# Mutating a nanobody against a bacterial KTSC domain-containing protein

This site on a bacterial KTSC domain-containing protein poses a mixed chemical problem. Aromatic rings and leucines lie among lysines, arginines and strand backbone, so a binder has to cover greasy surface without leaving polar groups unpartnered.

Target sequence: MKMLIAFGLLFSTPLYADEVDSSIYNCTHKDTSLVRQVMITHQYPGCHVTYIKADETGNKTSKVLWRAQKSTNYCDNKGFDFVEETLQKKYGWVCVDDKNK

Starting nanobody (VHH) sequence: QVQLVESGGGLVQPGGRLRLSCAASGFKFEPLGMQWYRQSPGTERELVAAINLLNGDTDYGDSVKGRFTISRDNAKTTVYLEMNSLKPEDTATYYCSAFDPMGDYWGRGTQVTVSS

Backbone model:
Amino acid sequence: MKMLIAFGLLFSTPLYADEVDSSIYNCTHKDTSLVRQVMITHQYPGCHVTYIKADETGNKTSKVLWRAQKSTNYCDNKGFDFVEETLQKKYGWVCVDDKNK
Amino acid sequence: QVQLVESGGGLVQPGGRLRLSCAASGFKFEPLGMQWYRQSPGTERELVAAINLLNGDTDYGDSVKGRFTISRDNAKTTVYLEMNSLKPEDTATYYCSAFDPMGDYWGRGTQVTVSS
């Protein structure tokens, strides 16, 4: 059961997205056609980092890797380090920040 | 090559206990998470338990909460499923799963049968 769905169900309008600030990394790799995304979501006063991947049938699944109740910098640091140190340096993914394209 | 090897399955009476193990090898780095799934003939595979290997957080399917516990060894190479208060509806093939940034990996499964 994903706790993220419960938080979003109280507001069903697409325009409230301005109340939740998210940045998204889109990651590709030369050795697979699969894609990965890392989403860093600020939901004041807290945050979470979500890892998103496609399964073998093309359906996306996600997992919250990190969460904080009273910090947004925690997720910025964890999400950035995961993208840079793990996905890019260790595994060779190329990740692009979609927020500022 | 990544290998996941389950063990500990078997035949047990209702109300009984079993402990499943999943030994992981062949990962270049540690996996990000490991899970137990189960499947009975004619049904879809369902999540039983999951552990986030980055921070130790766990999650459980509703039908097993309070009865099953997922855990890991200190080296994060073996994951366990402690199964208590077993019921006939827990009868299934239990699969270990793991994932890293490159893919999802599955073991061959171990049979658990709960029967009088």
């Amino acid at each position: 059961m994903k706790m993220l769905i419960a938080f979003g169900l109280l507001f069903s309008t697409p325009l409230y997205a301005d109340e939740v600030d998210s940045s998204i990394y889109n990651c590709t790799h030369k050795d697979t056609s699969l894609v990965r995304q890392v989403m860093i979501t600020h939901q004041y006063p807290g945050c979470h980092v979500t890892y998103i991947k496609a399964d073998e049938t093309g359906n996306k699944t996600s997992k919250v890797l990190w969460r904080a109740q009273k910090s947004t910098n925690y997720c910025d640091n964890k999400g950035f380090d995961f993208v840079e140190e793990t996905l890019q340096k260790k595994y060779g993914w190329v990740c692009v920040d979609d927020k500022n394209k | 090559q990544v290998q996941l090897v389950e063990s500990g399955g078997g035949l047990v009476q209702p109300g009984g206990r079993l402990r499943l193990s999943c030994a992981a090898s062949g990962f270049k780095f540690e996996p990000l998470g490991m899970q137990w799934y189960r499947q009975s003939p004619g049904t879809e595979r369902e999540l039983v338990a999951a552990i986030n290997l980055l921070n130790g957080d766990t999650d459980y399917g509703d039908s097993v909460k309070g009865r099953f516990t997922i855990s890991r060894d200190n080296a994060k190479t073996t994951v366990y499923l402690e199964m208590n208060s077993l019921k006939p509806e827990d009868t299934a093939t239990y699969y270990c799963s793991a994932f890293d940034p490159m893919g999802d990996y599955w073991g061959r499964g171990t049979q658990v049968t709960v029967s009088s």

All structures and outcomes here are computed predictions, untested by experiment. Numbering runs sequentially along each chain, without an antibody scheme.

At the start, the binder's CDR1 lies against target Y51, F82, K90 and Y91, and CDR2 meets the strand carrying target L65 and W66. CDR3 reaches target Y51, Y91 and W93 and forms a salt bridge with target K53. Each variant is built on the template, the best design so far, and compared with it.

## D100W/P101Y

With D100W/P101Y present, the binder's predicted hold on the target loosens sharply. In the template's CDR3, D100 only grazes target Y51 and Y91, while P101 rests on target L87 and Y91 and hydrogen-bonds through its backbone to target R36. The variant has no reliable pose; two adjacent large rings may overcrowd the loop.

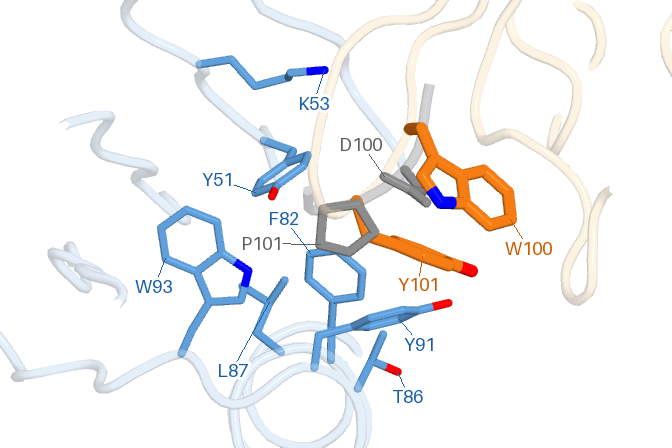
D100W/P101Y near target Y51, L87 and Y91, with old side chains gray, new ones orange and target residues blue. Throughout, dashed lines are the polar contacts of just the one model drawn; only those that persist from model to model count as bonds in the text.

## P101F/D104F

For P101F/D104F, the computed result is a large loss of binding relative to the template. Phenylalanine cannot reproduce the salt bridge from CDR3 residue D104 to target K53, and it adds bulk where P101 meets target L87. Either could matter, but the model cannot place this variant with confidence.

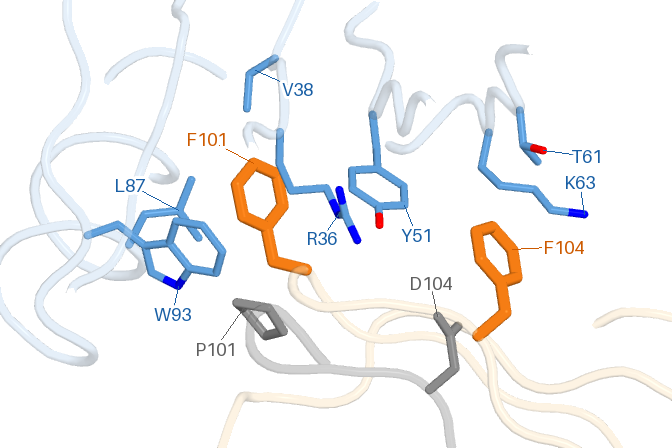
P101F/D104F with target R36, Y51, K63 and L87.

## N52S/N55S

The predicted verdict on N52S/N55S is a gain. Both CDR2 asparagines hydrogen-bond to the backbone of target L65. The serines keep those bonds and add packing, S52 against target L65 and S55 against target W66.

Elsewhere, binder Q35 and Y37 now reach target K63, and binder D57 bonds to the backbone of target R67. Shorter side chains plausibly let the loop settle closer to the strand. This variant becomes the template.

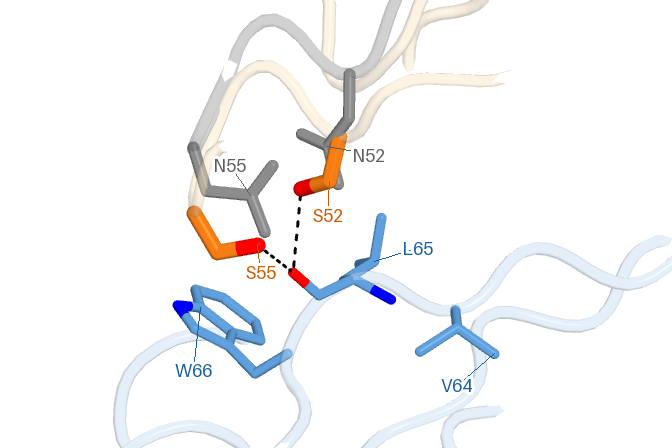
N52S/N55S beside target V64, L65 and W66.

## P101L/M102Y

Given P101L/M102Y, the model expects essentially unaltered binding. In CDR3, L101 keeps proline's partners and adds target Y51. Y102 gains hydrogen bonds to target W93 and R36 but gives up methionine's packing on target H29 and Y91, while binder F29 leaves target K90. Gains and losses seem to cancel, and the template stays.

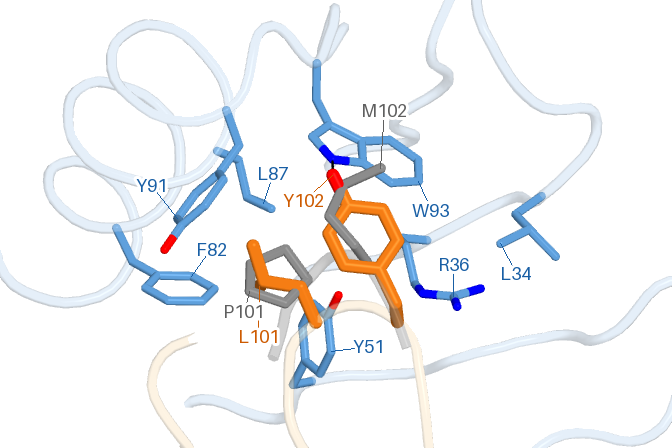
P101L/M102Y among target R36, Y51, Y91 and W93.

## S52G/L54M

Set against the template, S52G/L54M is a weaker predicted binder. G52 has no hydroxyl for the backbone of target L65. M54 keeps leucine's contacts with target W66 and F82 but also lets go of L65, and binder Q35 and Y37 lose target K63. CDR2 appears less firmly seated, and neither mutation is kept.

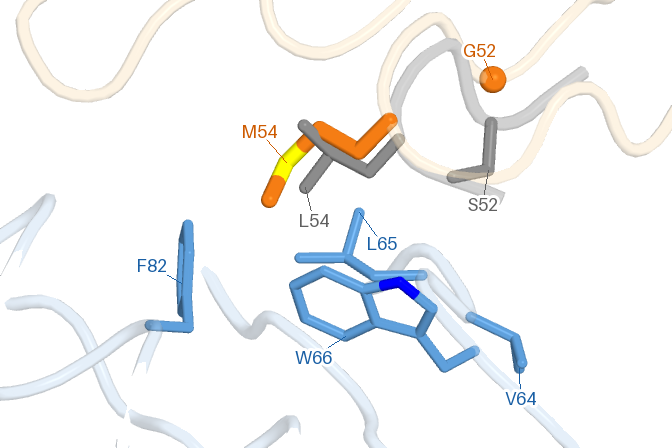
S52G/L54M beside target L65, W66 and F82.

## D59R/F99Y

D59R/F99Y is modelled to bind far less tightly than the template. In CDR2, the salt bridge from D59 to target R67 gives way to two neighbouring positive charges. In CDR3, Y99 retains target Y51 and K63 but loses target L65. Contacts from binder Q35, Y37 and D57 also go. Repulsion is a likely contributor, though the added hydroxyl may share the blame.

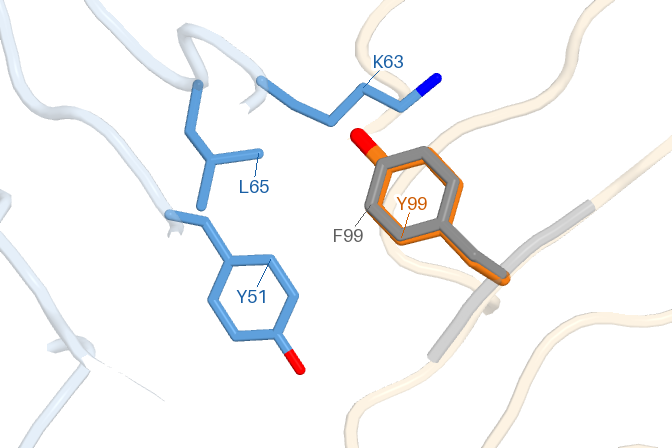
F99Y near target Y51, K63 and L65, with the old binder laid onto the new pose.

## D57T/D59N

With D57T/D59N in CDR2, the predicted hold loosens. The template engages target R67 through a bond from D57 to its backbone and a salt bridge from D59 to its side chain. T57 and N59 merely brush the target, suggesting that polarity alone does not replace this acidic pair.

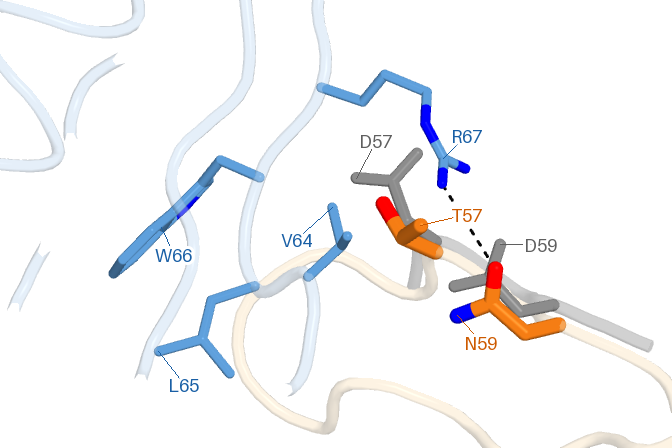
D57T/D59N along target V64, L65, W66 and R67.

## K28T/L53R

Computed binding for K28T/L53R falls far below the template's. Neither K28 in CDR1 nor L53 in CDR2 touches the target steadily, and the variant yields no trustworthy pose. The contacts do not explain this loss.

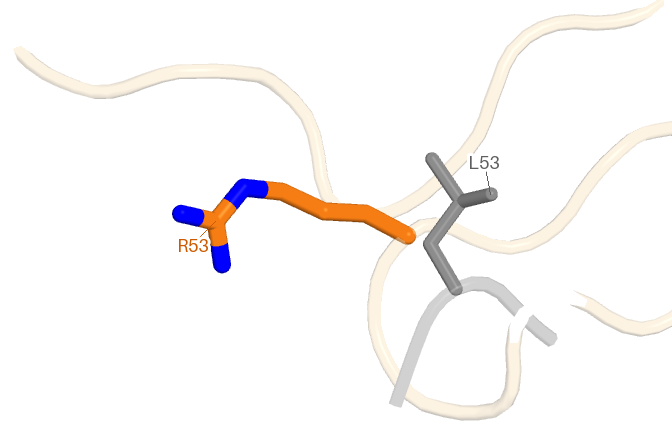
L53R, with no target residue close enough to be drawn.

## F29G/S55N

The model's verdict on F29G/S55N is a large loss. In CDR1, G29 trades packing on target K90 and Y91 for a backbone hydrogen bond to Y91. The restored N55 still bonds to target L65 but no longer lies against target W66. Binder S52 loses its bond to the strand, and binder Q35 and Y37 lose target K63. Asparagine may undo the closer seating of CDR2, and glycine may slacken CDR1.

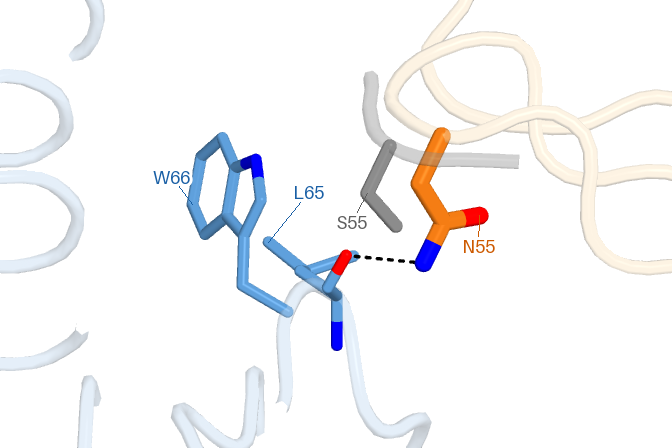
S55N beside target L65 and W66.

## P101L/D104N

Given P101L/D104N, the expected binding is greatly diminished. L101 again adds target Y51, while N104 reduces the salt bridge with target K53 to a hydrogen bond. Binder M102 also slips off target H29 and Y91. Because P101L is tolerated alongside M102Y, the missing charge is the likelier cause, although no variant isolates it.

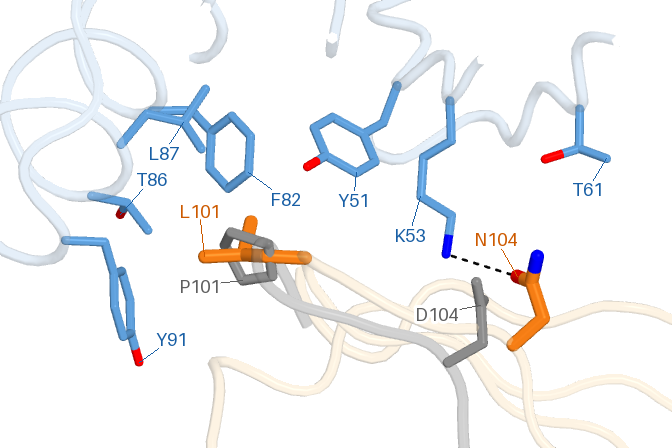
P101L/D104N with target Y51, K53, L87 and Y91.

## S52P/P101L

Next to the template, S52P/P101L is predicted to be a much weaker binder. L101 behaves as before, but P52 loses serine's bond and packing at target L65, and binder L54 leaves that residue too. New hydrogen bonds from binder S55 and D100 do not make up the difference. Proline lacks a hydroxyl and may also distort CDR2.

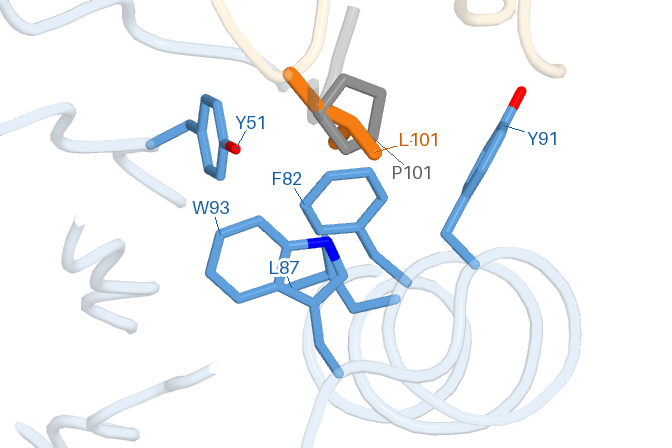
P101L among target Y51, F82, L87 and Y91.

## L54Y/D104W

In the model, L54Y/D104W binds far less tightly than the template. Binder L54 normally fits against target L65, W66 and F82, and binder D104 pairs with target K53. No dependable pose emerges, so crowding in CDR2 and the loss of charge in CDR3 remain possible explanations only.

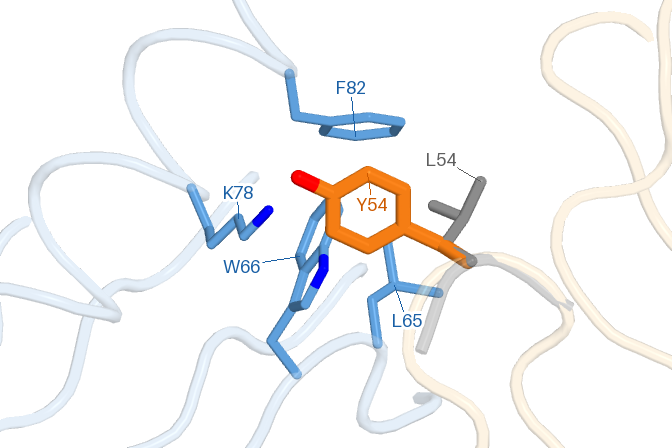
L54Y near target L65, W66, K78 and F82, with the variant laid onto the earlier design's pose.

## L32A/D100Y

Once L32A/D100Y is present, the computed hold weakens greatly. In the template, CDR1 residue L32 lies against target Y51 and F82, while binder D100 hardly engages the target. The variant's placement is uncertain. Alanine may leave a gap over those rings, and position 100 may have no room for an aromatic side chain.

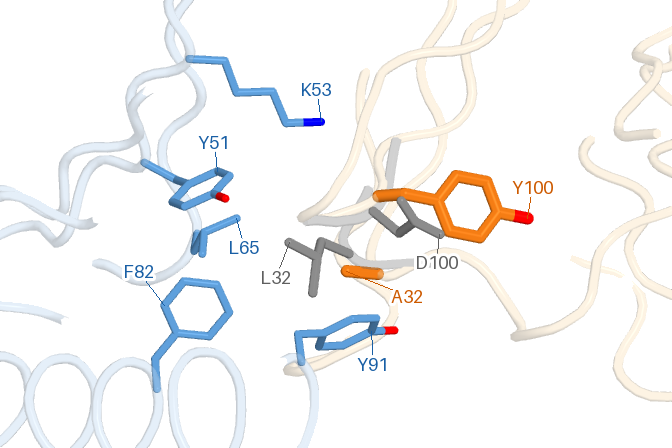
L32A/D100Y with target Y51, F82 and Y91.

## F29A/M102F

For F29A/M102F, the predicted verdict is a gain. In CDR3, F102 keeps methionine's partners, target H29, Y91 and W93, and a rigid ring plausibly suits that aromatic cluster. In CDR1, A29 gives up target K90 but still touches target Y91.

Binder E30 now packs against that tyrosine and bonds to it through the backbone, perhaps using the vacated space, and binder F99 adds target K53. Neither mutation can be credited alone, and both enter the template.

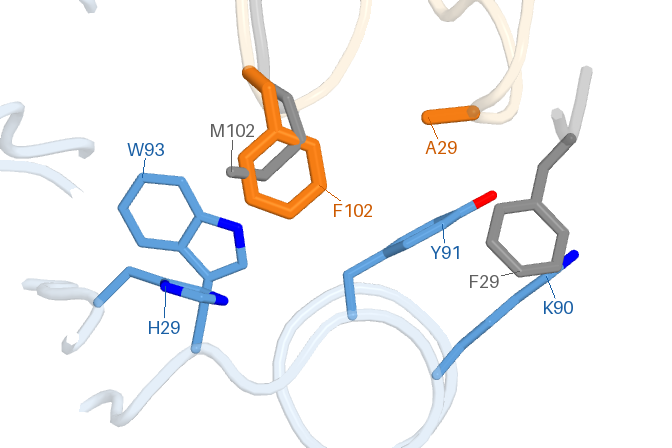
F29A/M102F around target H29, K90, Y91 and W93.

## F99D/D104W

Given F99D/D104W, the model expects much poorer binding. In CDR3, D99 forms salt bridges with target K53 and K63 but abandons phenylalanine's packing on target Y51. W104 lies against target K53 and T61 in place of the old salt bridge. The new ion pairs apparently cannot repay the lost ring and the displaced charge, perhaps because burying a carboxylate is costly.

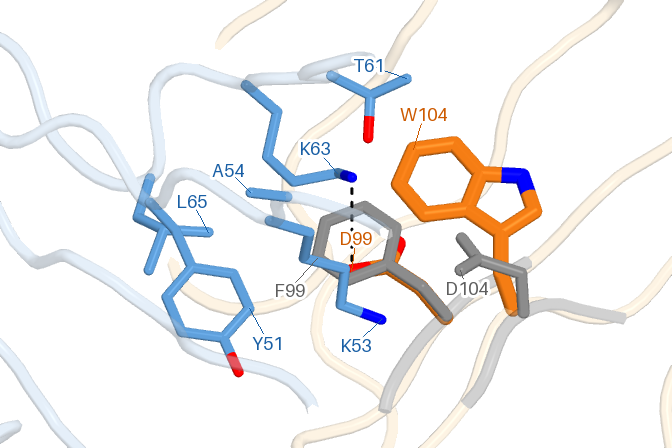
F99D/D104W with target Y51, K53, T61 and K63.

## S52F/F102L

Set against the template, S52F/F102L is a far weaker binder in the prediction. F52 touches target K63 instead of bonding to the backbone of target L65. L102 keeps target Y91 but loses target H29 and W93, and contacts from binder E30 and Y37 disappear. Both loops seem to fit less well, despite a new salt bridge from binder D57 to target R67. The template stays.

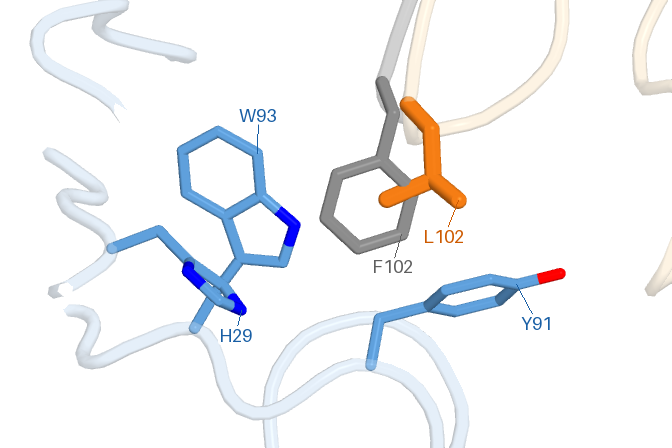
F102L beside target H29, Y91 and W93.

## N52S/N55S/F29A/M102F and what the target wants

The best design carries N52S/N55S and F29A/M102F. It is predicted to bind far better than the starting nanobody, with a confidently modelled interface.

Final sequence: QVQLVESGGGLVQPGGRLRLSCAASGFKAEPLGMQWYRQSPGTERELVAAISLLSGDTDYGDSVKGRFTISRDNAKTTVYLEMNSLKPEDTATYYCSAFDPFGDYWGRGTQVTVSS

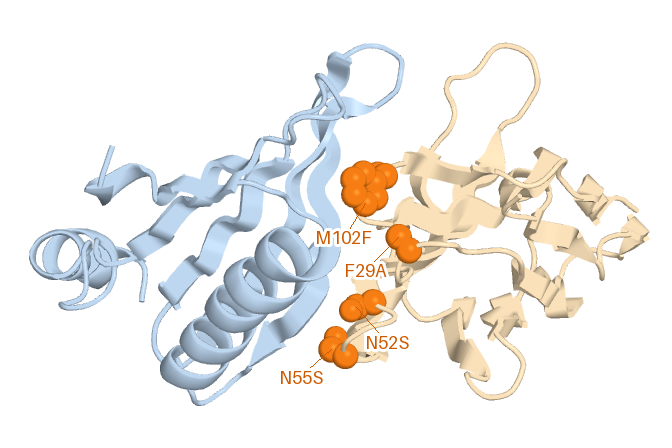
The whole final complex, with the target pale blue, the binder pale orange and side chains that differ from the start as orange spheres.

Since the mutations come in pairs, preferences at single positions are inferences. Along the target strand at L65 and W66, the predictions favor small hydrogen-bonding serines at binder positions 52 and 55, with leucine at 54. Over the target's aromatic surface they favor hydrophobic binder residues L32, F99, P101 and F102, and alanine suffices at 29 when paired with F102. They also favor aspartates at binder positions 57 and 59 for target R67, and at 104 for target K53.

The predictions disfavor variants that remove those acids, put a positive charge beside target R67, or replace the serine at binder position 52 with glycine, proline or phenylalanine. Variants with new aromatic rings at binder positions 54, 100, 101 or 104 also fare badly. A new ring is best accommodated at binder position 102, facing the target's own aromatic cluster.